# Side-chain swaps in an antibody Fv against ribonuclease VapC

The target was ribonuclease VapC from Cyanophyceae.

Target sequence: MNIILDACAVIAYIRDETGAEQVENYLADEQHTCLIHVINLCEVYYDVLRDSSRTEAEAMLDDLKAIGVIFRDDIDQNFWQAVASYKATIRRVSLADCFALALTKRINGMLLTSDHKEFDPIVPLGICQINFIR

Starting Fv, numbered sequentially along each chain: VH: QVQLVQSGPEVKKPGTSMKISCKASGFTFSDYGIQWVRQARGQRLEWIGWISTKEGRINYAQKFQERVTITRDMSTSTAYMELSSLRSEDTAVYYCAANSLSPIRIDYWGQGTLVTVSS VL: DIQMTQSPSSLSASVGDRVTITCRASQSIVIFLNWYQQKPGRAPKLLIYAASRLQSGVPSRFSGSGSGTDFTLTISSLQPEDFATYYCQQFLRKPLTFGQGTKLEIK

Structure prediction before any mutation:
């Protein structure tokens, strides 16, 4: 099964926050493939850059690749038009979260997040499967 | 340059406590987790516990949970490990080690602290 | 706890030999395995992380492979500085656990 990580799920894993064990379980299961869109990865990168350093942000990218996280860079017209449609029709959703939704839908996966404020209203829309790490 | 410098060797009597310091330099202390590992002579490395320096979250190995306390001081960039109710089998070299923000690499190790527990 | 078992416990080899050390986990750890080198009186040094990724500054004669429960560290052409004890370590779940070590001695 394809597991799409948003920024908060990755941050929980790399900083050992509440919910890290749920992310670990998906990474440990060979039946699952863990992926992140580079736009959501950008959010992780600038969070690490702001709080730490470029050296640590680069190490974080290398480590995610090493443990099998796939970085997706889908930006073809069909993809970004789907992103735009989500942004236009879903109330109070960030553009980055629309990338995560669009990727999850495209690859028939499951979105993994800790952001209830953002995604609780989105779950009943039935766009894709959404699971919360905490 | 990244360094972890530990306090010096200790000789302790059974039933007492010991506390080892681990001072970090050459990196931003809050960027790393600090792990504690020990090694008895000729034996395998044994994980004692971990502290996330930024958040202060702590994990202990169950074997040590009743006797170990791991702390950190952000103002001095120093981690501490205290082991109480010492026994002769606690004689070992104790290491602190730092992992980067990611939990997958233990990149930097202190020089080790020999703790000898004898009557 | 996940138990890590190394084989052999010790071995003797000559400079130039190809050396293979194995590590077995008591349950699947996927690729969440590190290899360390330790010389007498010194702290461990990370060689390989995530089963096969070479740490910066480690010579390319070192390589790691495996997934699931069975892992291998290989030294393609042994050098004098490679005589040490080697440990595997899983990082999938706490407590982090190490193998018992493999002592590599000069023949």

All structures and binding changes described here came from prediction, with nothing measured at the bench.

## The loops facing target Asp16 and Asn25

The first mutant, heavy p.Arg57Lys in CDR-H2, came out level in the prediction with the starting design, which remained the template. Arginine had lain against target Asp16 and Glu17, hydrogen-bonding to the Asp16 backbone. Lysine instead rested on target Thr18 and formed a salt bridge with Glu21. Either positive side chain apparently could find a partner in this acidic region.

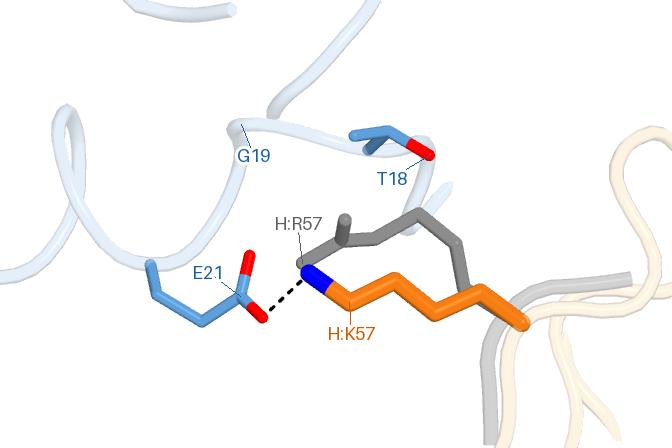
Heavy p.Arg57Lys near target Thr18 and Glu21, with the old binder laid onto the new pose; the old side chain is gray, the new one orange and target residues blue. The close-ups each come from a single predicted structure, whose polar contacts are dashed; the text follows the consensus of the predictions, so the two can differ.

Combining heavy p.Pro103Arg with light p.Phe32Leu and p.Lys94Tyr was expected to hurt, and the swaps were dropped. In the template, heavy Pro103 touched target Tyr13 and Ile14, light Phe32 covered target Leu27 and Ile67, and light Lys94 paired with target Asp16. The mutant could not be placed reliably. Losing an aromatic ring or a positive charge might have mattered, but no single swap could be blamed.

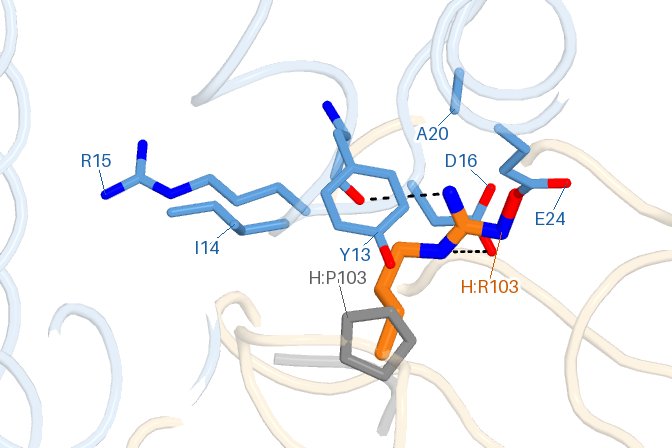
Heavy p.Pro103Arg near target Tyr13, Ile14, Asp16 and Glu24.

Light p.Arg93Gln in CDR-L3 came out far behind in the prediction and was discarded. Arginine had hydrogen-bonded to target Asn25, whereas the mutant had no dependable docking arrangement. Glutamine can also donate hydrogen bonds, so the arginine's reach or charge may have been what counted.

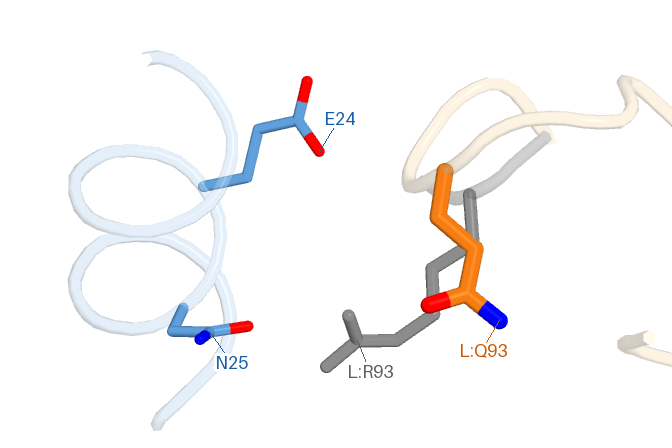
Light p.Arg93Gln beside target Glu24 and Asn25.

A mutant carrying heavy p.Arg57Lys, heavy p.Ser100Gly and light p.Lys94Arg was expected to make little difference, and the template stood. This time heavy Lys57 kept the backbone hydrogen bond to target Asp16 and added a salt bridge to it. Light Arg94 paired with that aspartate as lysine had, while heavy position 100 only grazed the target before and after. Conserving both charges probably preserved the interface.

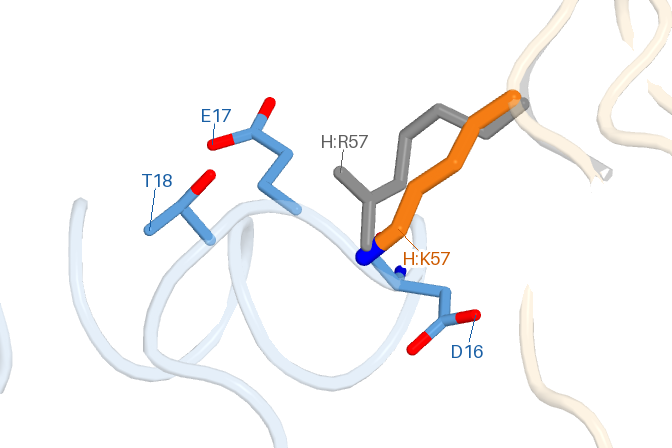
Heavy p.Arg57Lys beside target Asp16, Glu17 and Thr18.

## The helix bearing target Asp63 and Ile67

The framework swap light p.Tyr49Phe left the prediction essentially unchanged and was not kept. Tyrosine had merely brushed target Asp63 and Ala66, and phenylalanine brushed Asp63, suggesting that the hydroxyl contributed little.

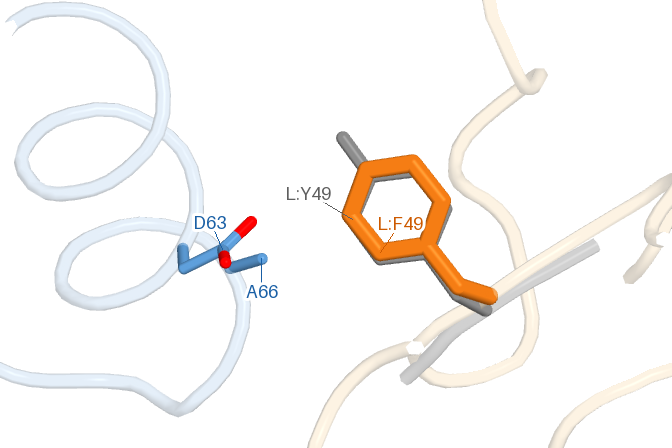
Light p.Tyr49Phe near target Asp63 and Ala66.

Together, heavy p.Arg57Ser and light p.Phe32Tyr came out behind in the prediction, so neither was retained. Serine removed the charge beside target Asp16 and Glu17, while tyrosine added a hydroxyl to a ring that had rested on nonpolar target Leu27 and Ile67. Either could have been costly, but the modelled complex was too uncertain to show which.

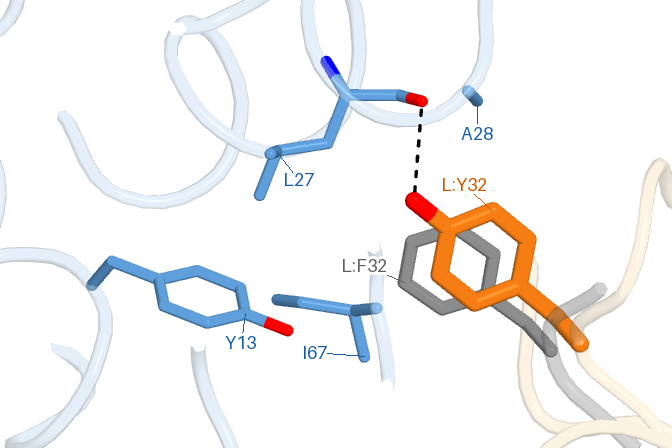
Light p.Phe32Tyr near target Tyr13, Leu27 and Ile67.

Heavy p.Ile104Val in CDR-H3 was expected to help, and this mutant became the template. Valine, one carbon smaller, lay against target Asp63 and Ile67 just as isoleucine had. Elsewhere, heavy Tyr32 lost its packing against target Glu56. These contacts did not explain the gain.

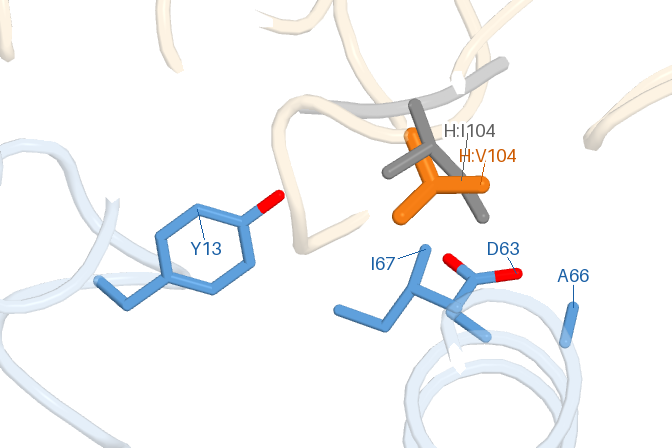
Heavy p.Ile104Val beside target Asp63, Ala66 and Ile67.

Next door, heavy p.Arg105Asn was expected to hurt badly and was rejected. Arginine had formed a salt bridge with target Asp63, which the shorter, neutral asparagine could not reproduce. No trustworthy placement emerged for the mutant, consistent with that charge pair helping to anchor CDR-H3.

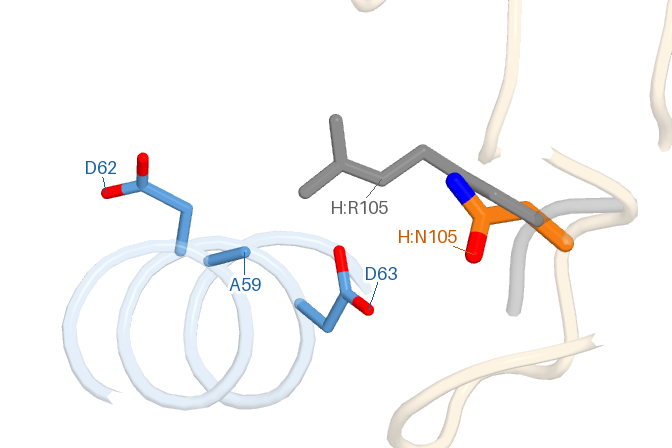
Heavy p.Arg105Asn near target Ala59, Asp62 and Asp63, with the mutant laid onto the template's pose.

## The heavy loops around target Asp51 and Tyr13

Heavy p.Asp31Ser with heavy p.Pro103Arg came out ahead in the prediction, and both swaps entered the template. In CDR-H1, heavy Asp31 had sat against the similarly charged target Asp51. Serine removed that pairing, hydrogen-bonded to target Ser52 and touched Glu56. In CDR-H3, proline had offered only packing against target Tyr13 and Ile14. Arginine still lay along Tyr13, but also hydrogen-bonded to its backbone and formed salt bridges with target Asp16 and Glu24.

Both swaps plausibly suited an acidic surface, although this mutant could not separate their effects. It did suggest that the earlier setback involving heavy Arg103 had depended on the accompanying swaps or on that template.

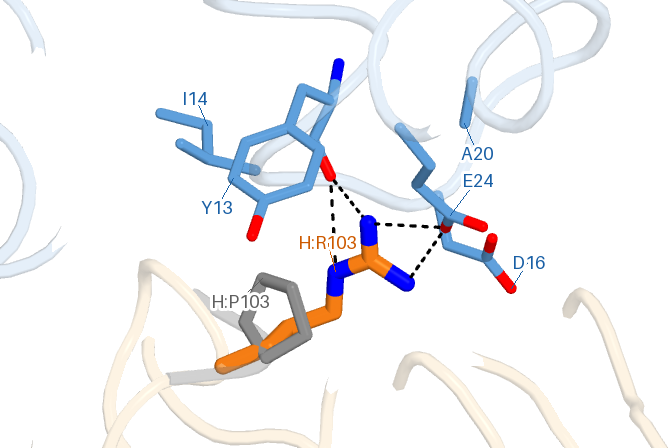
Heavy p.Pro103Arg among target Tyr13, Ile14, Asp16 and Glu24.

With heavy p.Ser102Thr, the prediction was about even, and serine stayed. Threonine preserved the hydrogen bond to target Asp63, touched Met60 and made a backbone hydrogen bond to target Tyr13. Meanwhile, heavy Leu101 lost its own contact with target Met60, so the gains and losses may have cancelled.

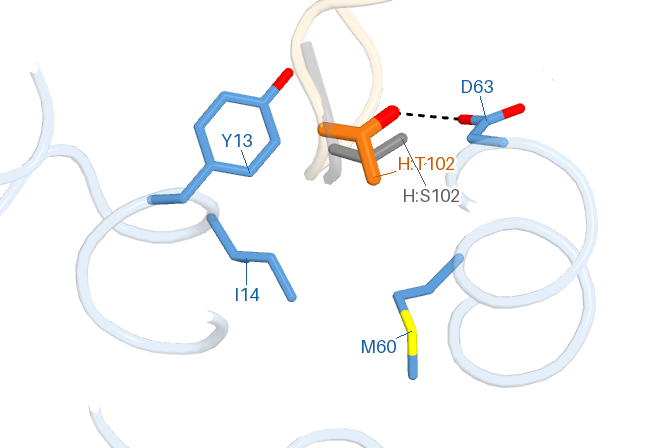
Heavy p.Ser102Thr near target Tyr13, Met60 and Asp63.

## The rim at target Glu30 and the surrounding heavy and light loops

Light p.Val30Lys in CDR-L1 was expected to help and was carried forward. Valine had rested on target Ala28 and Glu30, where a helix gives way to a loop. Lysine kept those contacts and hydrogen-bonded to the backbone of target Leu27, while light Ser28 gained a hydrogen bond to target Glu30. Exposed backbone carbonyls at a helix end welcome a positive donor, which may explain the benefit.

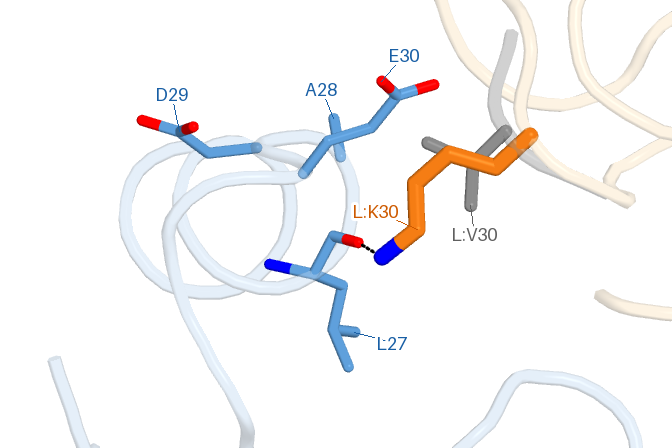
Light p.Val30Lys beside target Leu27, Ala28, Asp29 and Glu30.

Heavy p.Ser52Thr in CDR-H2 was expected neither to help nor to hurt, and was set aside. Serine had sat against target Asp16, whereas threonine only skimmed Arg15 and Asp16. Heavy Arg57 also lost its salt bridge to target Glu21 and its hydrogen bond to the Glu17 backbone, apparently without much overall cost.

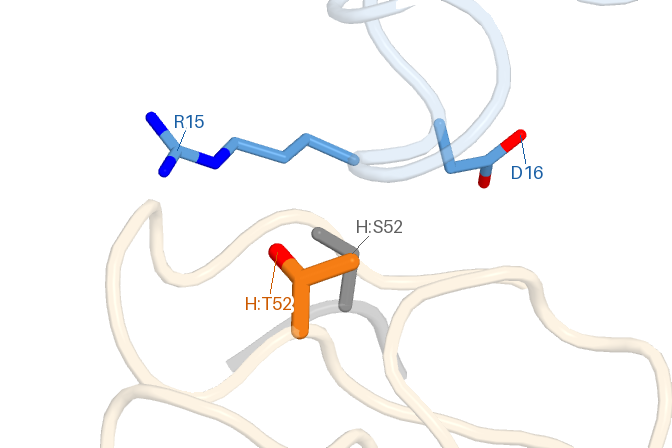
Heavy p.Ser52Thr near target Arg15 and Asp16.

The reversal heavy p.Val104Ile came out level in the prediction, leaving valine in place. Both side chains again met target Asp63 and Ile67, although heavy Ser102 lost a backbone hydrogen bond to target Tyr13 in the mutant. Valine's earlier advantage therefore seemed to depend on its surroundings.

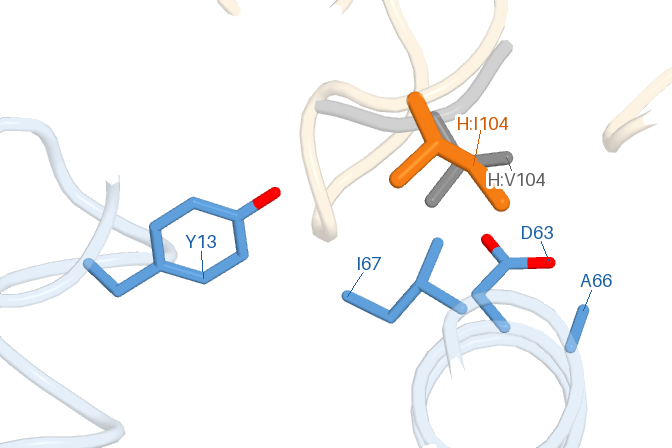
Heavy p.Val104Ile beside target Asp63, Ala66 and Ile67.

A mutant joining heavy p.Thr53Arg with light p.Ile31Tyr and p.Lys94Arg came out ahead in the prediction and replaced the template. Heavy Thr53 had made no consistent contact, but arginine reached target Asp51 in a salt bridge, despite nearing the positive target Arg15. Light Ile31 had rested on target Ile67, whereas tyrosine only grazed Ala66 and Ile67. Light Arg94 kept the lysine's salt bridges to target Asp16 and Glu24 and extended them to Glu21.

The added charge pairing was a plausible source of the gain, but no swap was tested alone, and light p.Lys94Arg had earlier been part of a neutral mutant.

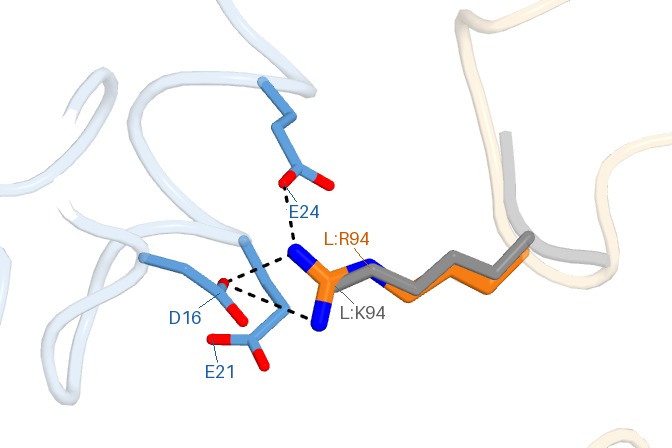
Light p.Lys94Arg among target Asp16, Glu21 and Glu24.

Restoring proline through heavy p.Arg103Pro was expected to hurt, so arginine was retained. Proline still lay against target Tyr13 and Ile14, but gave up the hydrogen bond to the Tyr13 backbone and the salt bridges to Asp16 and Glu24. This single swap isolated the arginine's contribution and suggested that its charged tip supplied what packing alone could not.

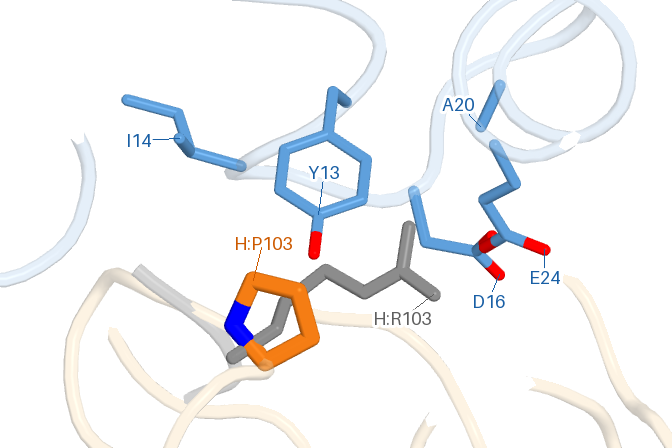
Heavy p.Arg103Pro near target Tyr13, Ile14, Asp16 and Glu24.

## What the predictions favored against VapC

The best design carried heavy p.Asp31Ser, p.Thr53Arg, p.Pro103Arg and p.Ile104Val, with light p.Val30Lys, p.Ile31Tyr and p.Lys94Arg. It came out far ahead of the starting Fv in the prediction, with a confidently modelled interface.

Its sequence: VH: QVQLVQSGPEVKKPGTSMKISCKASGFTFSSYGIQWVRQARGQRLEWIGWISRKEGRINYAQKFQERVTITRDMSTSTAYMELSSLRSEDTAVYYCAANSLSRVRIDYWGQGTLVTVSS VL: DIQMTQSPSSLSASVGDRVTITCRASQSIKYFLNWYQQKPGRAPKLLIYAASRLQSGVPSRFSGSGSGTDFTLTISSLQPEDFATYYCQQFLRRPLTFGQGTKLEIK

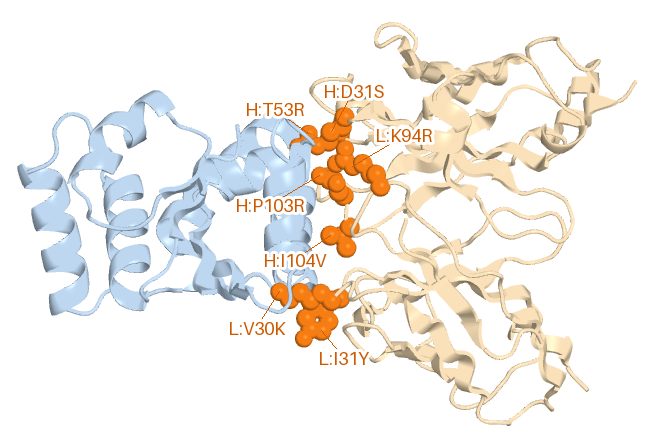
The whole final complex, with the target pale blue, the binder pale orange and side chains that differ from the start shown as orange spheres.

Above all, the predictions favored long, positive side chains facing the target's acidic residues. Heavy Arg103, heavy Arg57 and light Arg94 served the cluster of target Asp16, Glu21 and Glu24, while heavy Arg105 paired with target Asp63, and heavy Arg53 and Lys54 with target Asp51. Light Arg93 and Lys30 donated hydrogen bonds to target Asn25 and the Leu27 backbone, respectively. Single swaps gave the clearest support for heavy Arg103 and Arg105 and for light Arg93 and Lys30. Lysine served equally well at heavy 57.

Between these charges, the favored design kept nonpolar packing: heavy Leu101 on target Val48 and Met60, and light Phe32 on target Leu27 and Ile67. Heavy 104 accepted valine or isoleucine, and heavy 102 accepted serine or threonine as a hydroxyl partner for target Asp63.

The predictions argued most strongly against shorter, neutral replacements for heavy Arg105 or light Arg93, and also against proline in place of heavy Arg103. With less certainty, because these swaps came in combinations, they discouraged altering light Phe32, removing the charge at heavy 57 or light 94, and leaving an acidic residue at heavy 31.